The starting design is a nanobody that lies against a strand and a helix of FlaR, a DNA topology modulation protein from Bacillales. CDR1 and CDR3 cover this patch, while CDR2 and the framework reach the ends of the target chain.

Target: MGGTLNKIHIIGAVGSGKTTLARKLSNSLSLPLYELDNLVWERRKEGDIRRPPELRDAYLNEIIQLDRWIIEGAQHLWVNQSFQRADLMILLDVPYRQRVTQIMKRYVLQKAGMEKAHYTPSLQLLKKMFEWNNDYQNYERESILRMLEPYKNKLQIISSKKETKAFLDATVIPLK

Starting binder: EVQLVESGGGLVQAGGSLRLSCVASGITFNILFVAWYRQPPGNERDWVATILVDVTRYADSVKGRFTVSRDNAKNTLYLQMNSLEPEDTATYYCWDVIREIWGQGTLVTVSS

All structures and binding changes here are computed predictions, not measurements. Numbering runs sequentially along each chain, without an antibody scheme. Mutations are always in the binder and are made on the parent sequence, the best design so far.

## Variant 1

Binder L32 rests on target K154, L155 and Q156, while D54 grazes the target's N-terminus and V55 packs there. Is predicted binding lost with L32F, D54P and V55T?

Prediction: Yes, it declines sharply. No reliable pose emerges, so contacts cannot explain why.

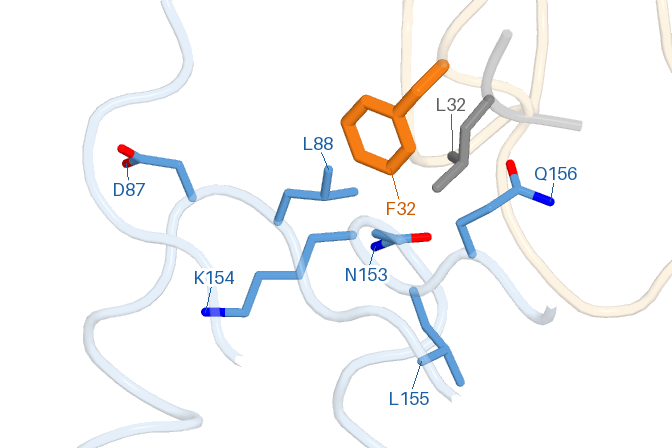
L32F beside target K154 and Q156, with the old side chain gray, the new orange and the target blue. These views use one predicted model apiece and draw its polar contacts as dashes; the description keeps to bonds found in a majority of the models.

## Variant 2

Binder F33 touches target L88, Q156, F167 and T171, and E100 forms a salt bridge with target K162. Which word fits predicted binding with F33W and E100Q: stronger or weaker?

Prediction: Neither; about equal, so the parent sequence stays. W33 keeps target F167 and T171 and reaches A170 and L175, while Q100 meets target A166. A larger ring seems tolerable.

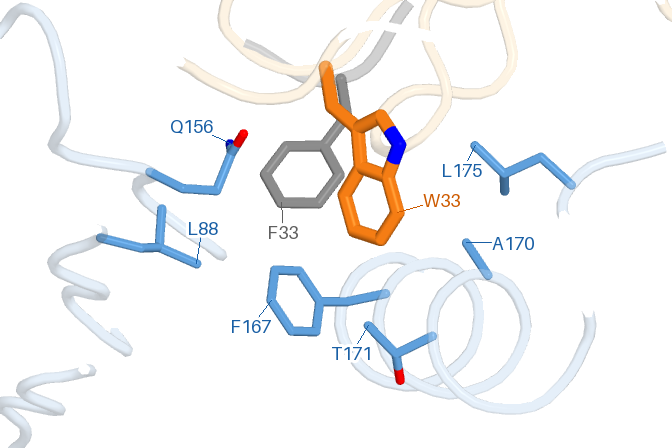
F33W beside target F167, A170 and T171.

## Variant 3

Binder D54 skims target G2 and G3, and I98 sits against target Q156, E163 and F167. Do D54G and I98L raise or lower predicted affinity?

Prediction: They lower it. L98 adds target A166, but binder F33 leaves target L88 and Q156. Altered packing or a looser CDR2 could be responsible.

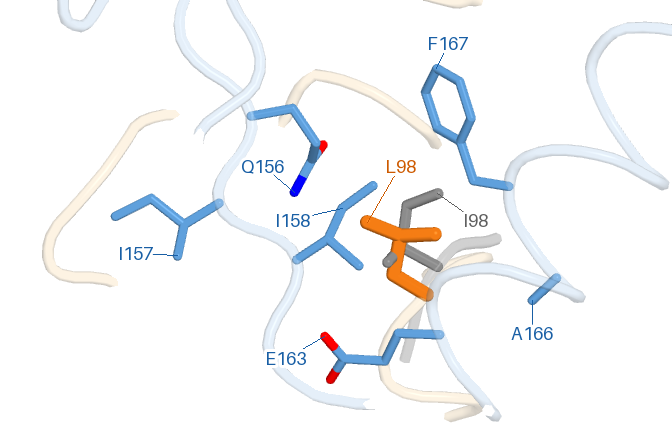
I98L beside target Q156, E163 and F167.

## Variant 4

Binder F33 covers target L88 and F167, and A35 brushes target L175. Is modelled binding lost with F33K and A35P?

Prediction: Yes, it falls steeply. The pose shifts, with K33 hydrogen-bonding to the backbone of target F167 and P35 meeting target V172. Charge probably suits this nonpolar patch poorly, and proline may distort the binder.

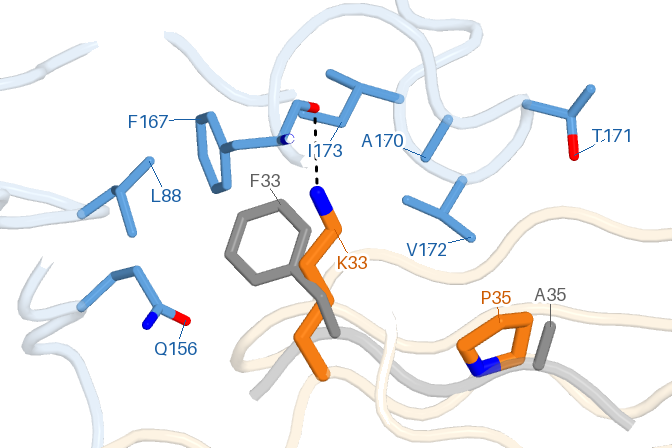
F33K and A35P near target F167, V172 and I173.

## Variant 5

Binder T50 contacts target L175, V55 contacts target G3 through L5, and V97 grazes target A166, A170 and L175. Is expected binding stronger or weaker with T50D, V55M and V97L?

Prediction: Neither; about equal, and nothing is kept. D50 retains target L175, M55 moves to target G2, and L97 settles on target A170 and L175. These sites appear fairly permissive.

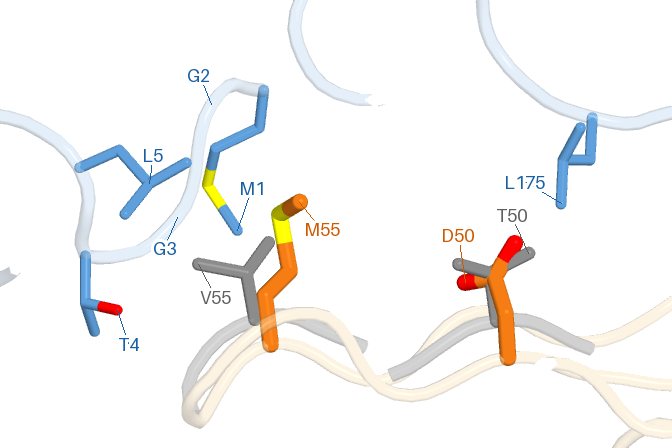
V55M and T50D near target G2 and L175.

## Variant 6

Binder V53 leans on target L5. Does the V53Y variant gain or lose predicted affinity?

Prediction: It loses affinity, although Y53 contacts target D87 and K154 and hydrogen-bonds to the D87 backbone. The ring may be too bulky here for a new bond to compensate.

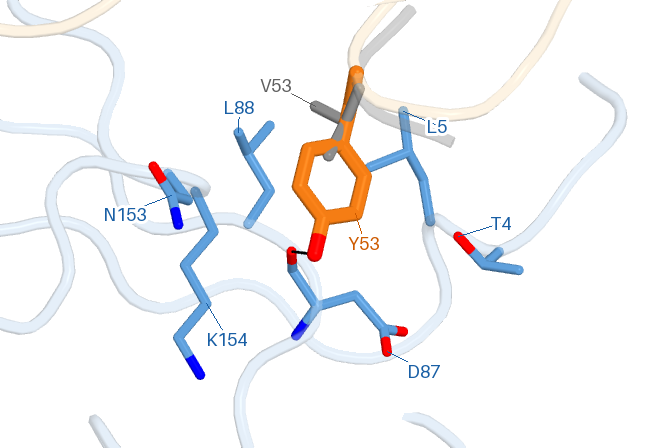
V53Y beside target L5, D87 and K154.

## Variant 7

Binder F33 and I98 share target Q156 and F167, while V34 has no lasting target contact. Is predicted binding lost with F33I, V34M and I98V?

Prediction: Yes, it declines. V98 preserves isoleucine's contacts, but I33 holds only target F167, suggesting that the missing ring is costly.

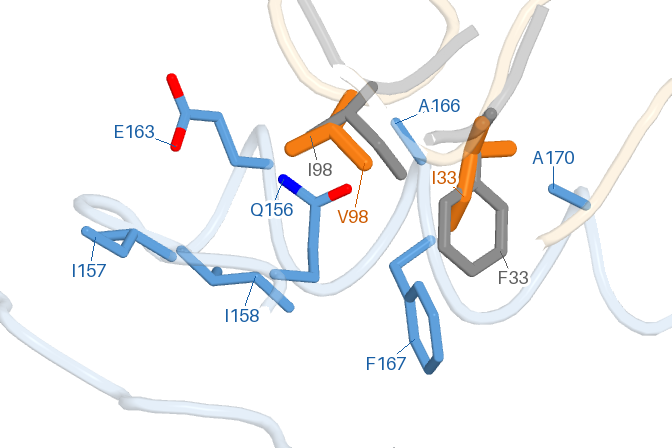
I98V and F33I near target Q156 and F167.

## Variant 8

Binder F33 lies on target L88 and F167, D54 skims target G2 and G3, and R57 brushes target P174. Which describes modelled binding with F33R, D54P and R57P: stronger or weaker?

Prediction: Much weaker, with no dependable pose. Charge on a nonpolar patch and prolines constraining CDR2 are both plausible causes.

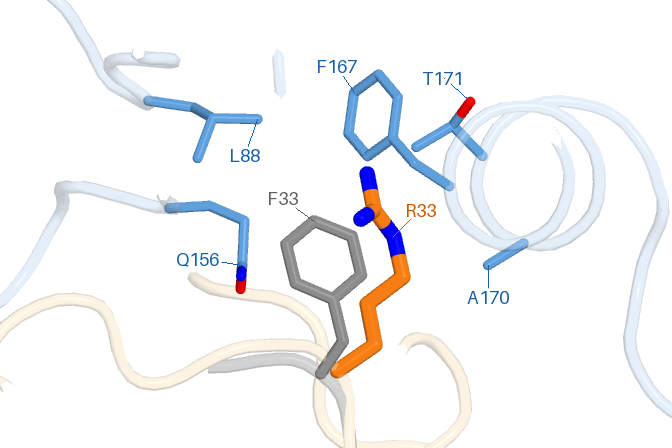
F33R laid onto the earlier design's pose, near target L88 and F167.

## Variant 9

Binder L32 follows target K154 through Q156, and F33 spans target L88 and F167. Do L32F and F33S raise or lower expected affinity?

Prediction: They lower it greatly, and the binder's placement becomes uncertain. Serine probably leaves nonpolar surface uncovered, while phenylalanine may crowd the strand.

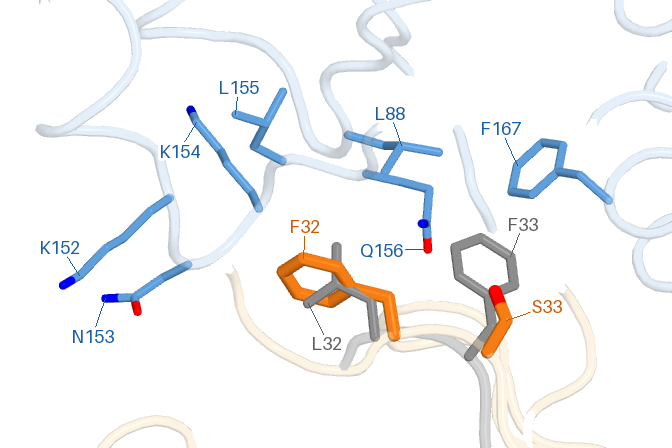
L32F and F33S near target L155, Q156 and F167.

## Variant 10

Binder L52 grazes target L5 and A170, R57 grazes target P174, and I98 contacts target Q156, E163 and F167. Is computed binding lost with L52I, R57S and I98T?

Prediction: Yes, it drops markedly. T98 hydrogen-bonds to target Q156 but leaves E163, and binder N30 loses its bond to target N153. Position 98 may prefer a nonpolar side chain.

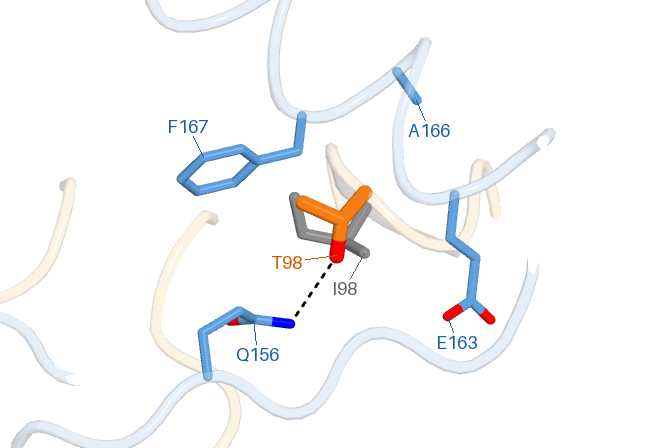
I98T beside target Q156, E163 and F167.

## Variant 11

Binder F29 rests on target K152, L155 and I157, while F33 and I98 both meet target F167. Is predicted binding stronger or weaker with F29D, F33L and I98R?

Prediction: Far weaker, and no trustworthy pose appears. Removing rings while adding charges likely disrupts the hydrophobic center of the interface.

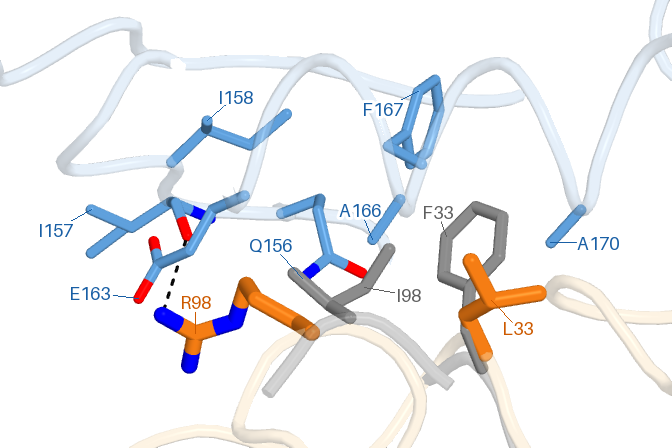
I98R and F33L near target E163 and F167.

## Variant 12

Binder L32 lies along target K154, L155 and Q156, and D54 scarcely reaches target G2 and G3. Does the L32I, D54N variant gain or lose predicted affinity?

Prediction: It gains affinity and becomes the parent sequence. I32 keeps those partners, while N54 makes no persistent contact. Binder V53 gains target K154, and R70 hydrogen-bonds to the backbone of target N153. Isoleucine may seat CDR1 better, though neither mutation is tested alone.

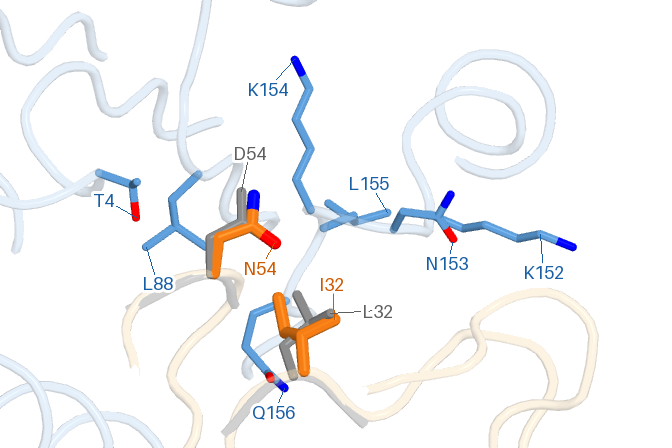
L32I and D54N near target N153, K154 and Q156.

## Variant 13

Binder R57 now lacks a steady partner, and I98 touches target Q156, E163 and F167. Is modelled binding lost with R57K and I98G?

Prediction: Yes, it declines severely. K57 hydrogen-bonds to the backbone of target I173 and contacts P174 through K176, but binder W47 leaves that tail and G98 loses target F167. The lost packing probably outweighs the gains.

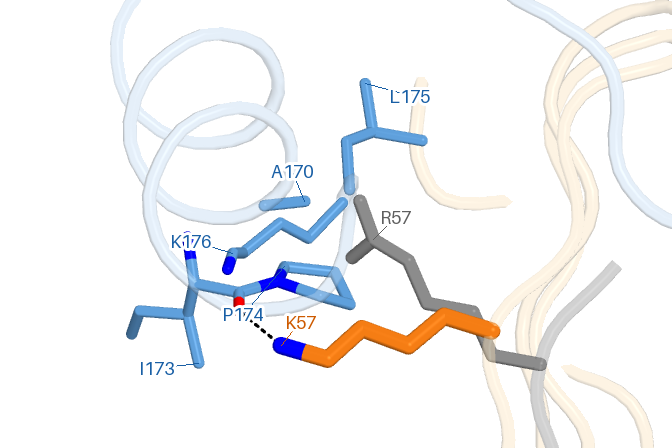
R57K beside target I173, P174 and L175.

## Variant 14

Binder E100 pairs with the positive charge of target K162. Which word fits the E100Q variant's predicted binding: stronger or weaker?

Prediction: Stronger, and E100Q joins the parent sequence. Q100 only brushes target K162 and A166, while binder L52 gains target L5 and L88, the latter vacated by binder F33. An exposed salt bridge may be worth little, although the contacts do not clearly explain the gain.

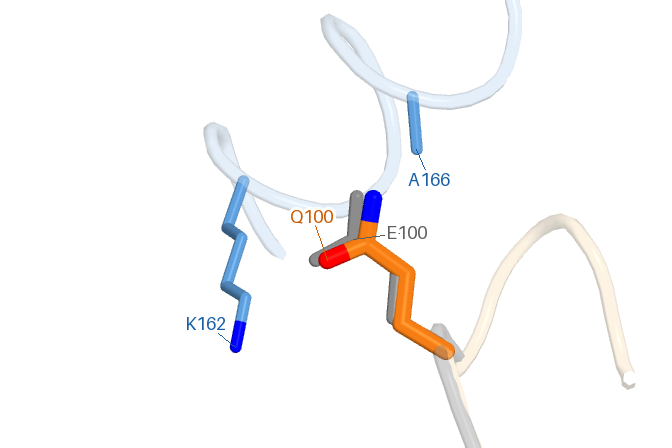
E100Q beside target K162 and A166.

## Variant 15

Binder N30 touches target K152 and hydrogen-bonds to N153. F33 now contacts target F167, A170 and T171, and I98 contacts target Q156, E163 and F167. Do N30P, F33Y and I98V raise or lower expected affinity?

Prediction: They raise it, and all are carried forward. Y33 stays on target F167 and A170, hydrogen-bonding to the A170 and T171 backbone and to T171's side chain. P30 keeps only target K152, and V98 retains isoleucine's partners. The hydroxyl may anchor the ring and proline may stiffen CDR1, but their effects cannot be separated.

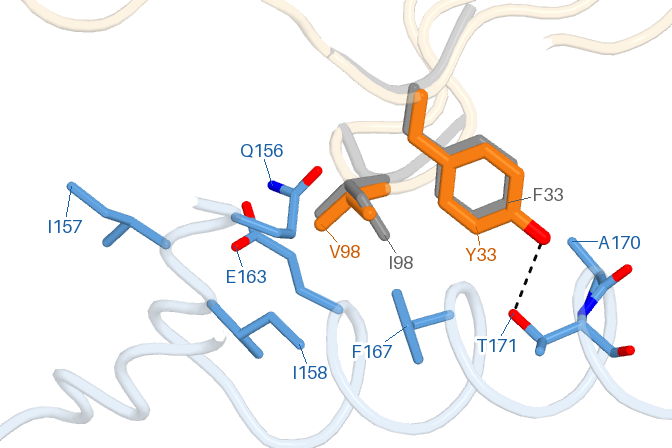
I98V and F33Y near target F167, A170 and T171.

## Variant 16

Binder Y33 bonds to target A170 and T171, and both it and V98 touch target F167. Is predicted binding lost with Y33T and V98M?

Prediction: Yes, it falls sharply. T33 trades its helix contacts for a hydrogen bond to target Q156, while M98 adds target I158. Losing the ring is the likelier cause.

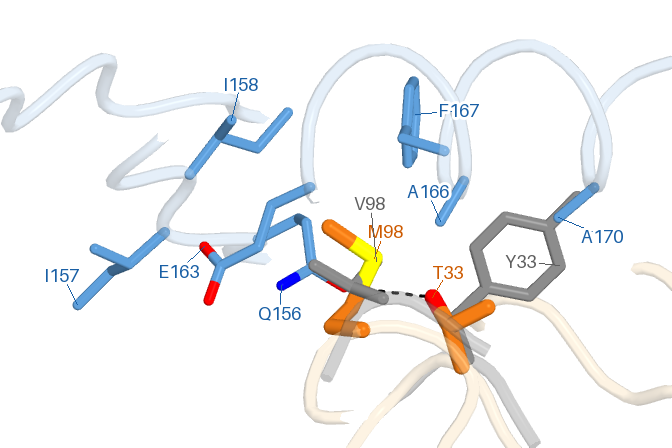
V98M and Y33T near target Q156, I158 and F167.

## What FlaR wants from a binder

Variant 15 is the best overall, carrying N30P, L32I, F33Y, D54N, I98V and E100Q. It is predicted to bind far better than the starting design, with a confidently modelled interface.

Final binder: EVQLVESGGGLVQAGGSLRLSCVASGITFPIIYVAWYRQPPGNERDWVATILVNVTRYADSVKGRFTVSRDNAKNTLYLQMNSLEPEDTATYYCWDVVRQIWGQGTLVTVSS

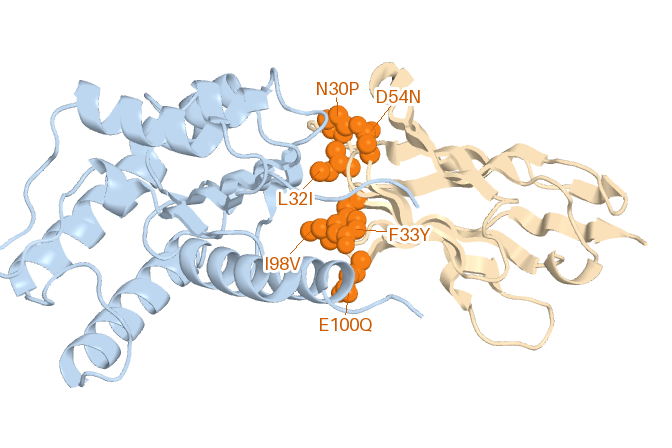
The final complex, with the target pale blue, the binder pale orange and side chains changed from the start as orange spheres.

The predictions favor an interface carried by binder positions 29, 32, 33 and 98. Position 33 suits an aromatic ring against target F167, especially tyrosine bonding to A170 and T171. Position 98 suits isoleucine or valine on the same helix. Along the target's K152 to I157 stretch, the favored design places F29, P30 and I32, and at position 100 neutral glutamine outperforms glutamate.

The predictions disfavor tyrosine at 53, nonaromatic residues at 33, and glycine, polar or charged residues at 98. Variants with phenylalanine at 32 or proline at 35, 54 or 57 also fare badly. Only V53Y and E100Q are tested alone, so the other preferences are inferred from combinations.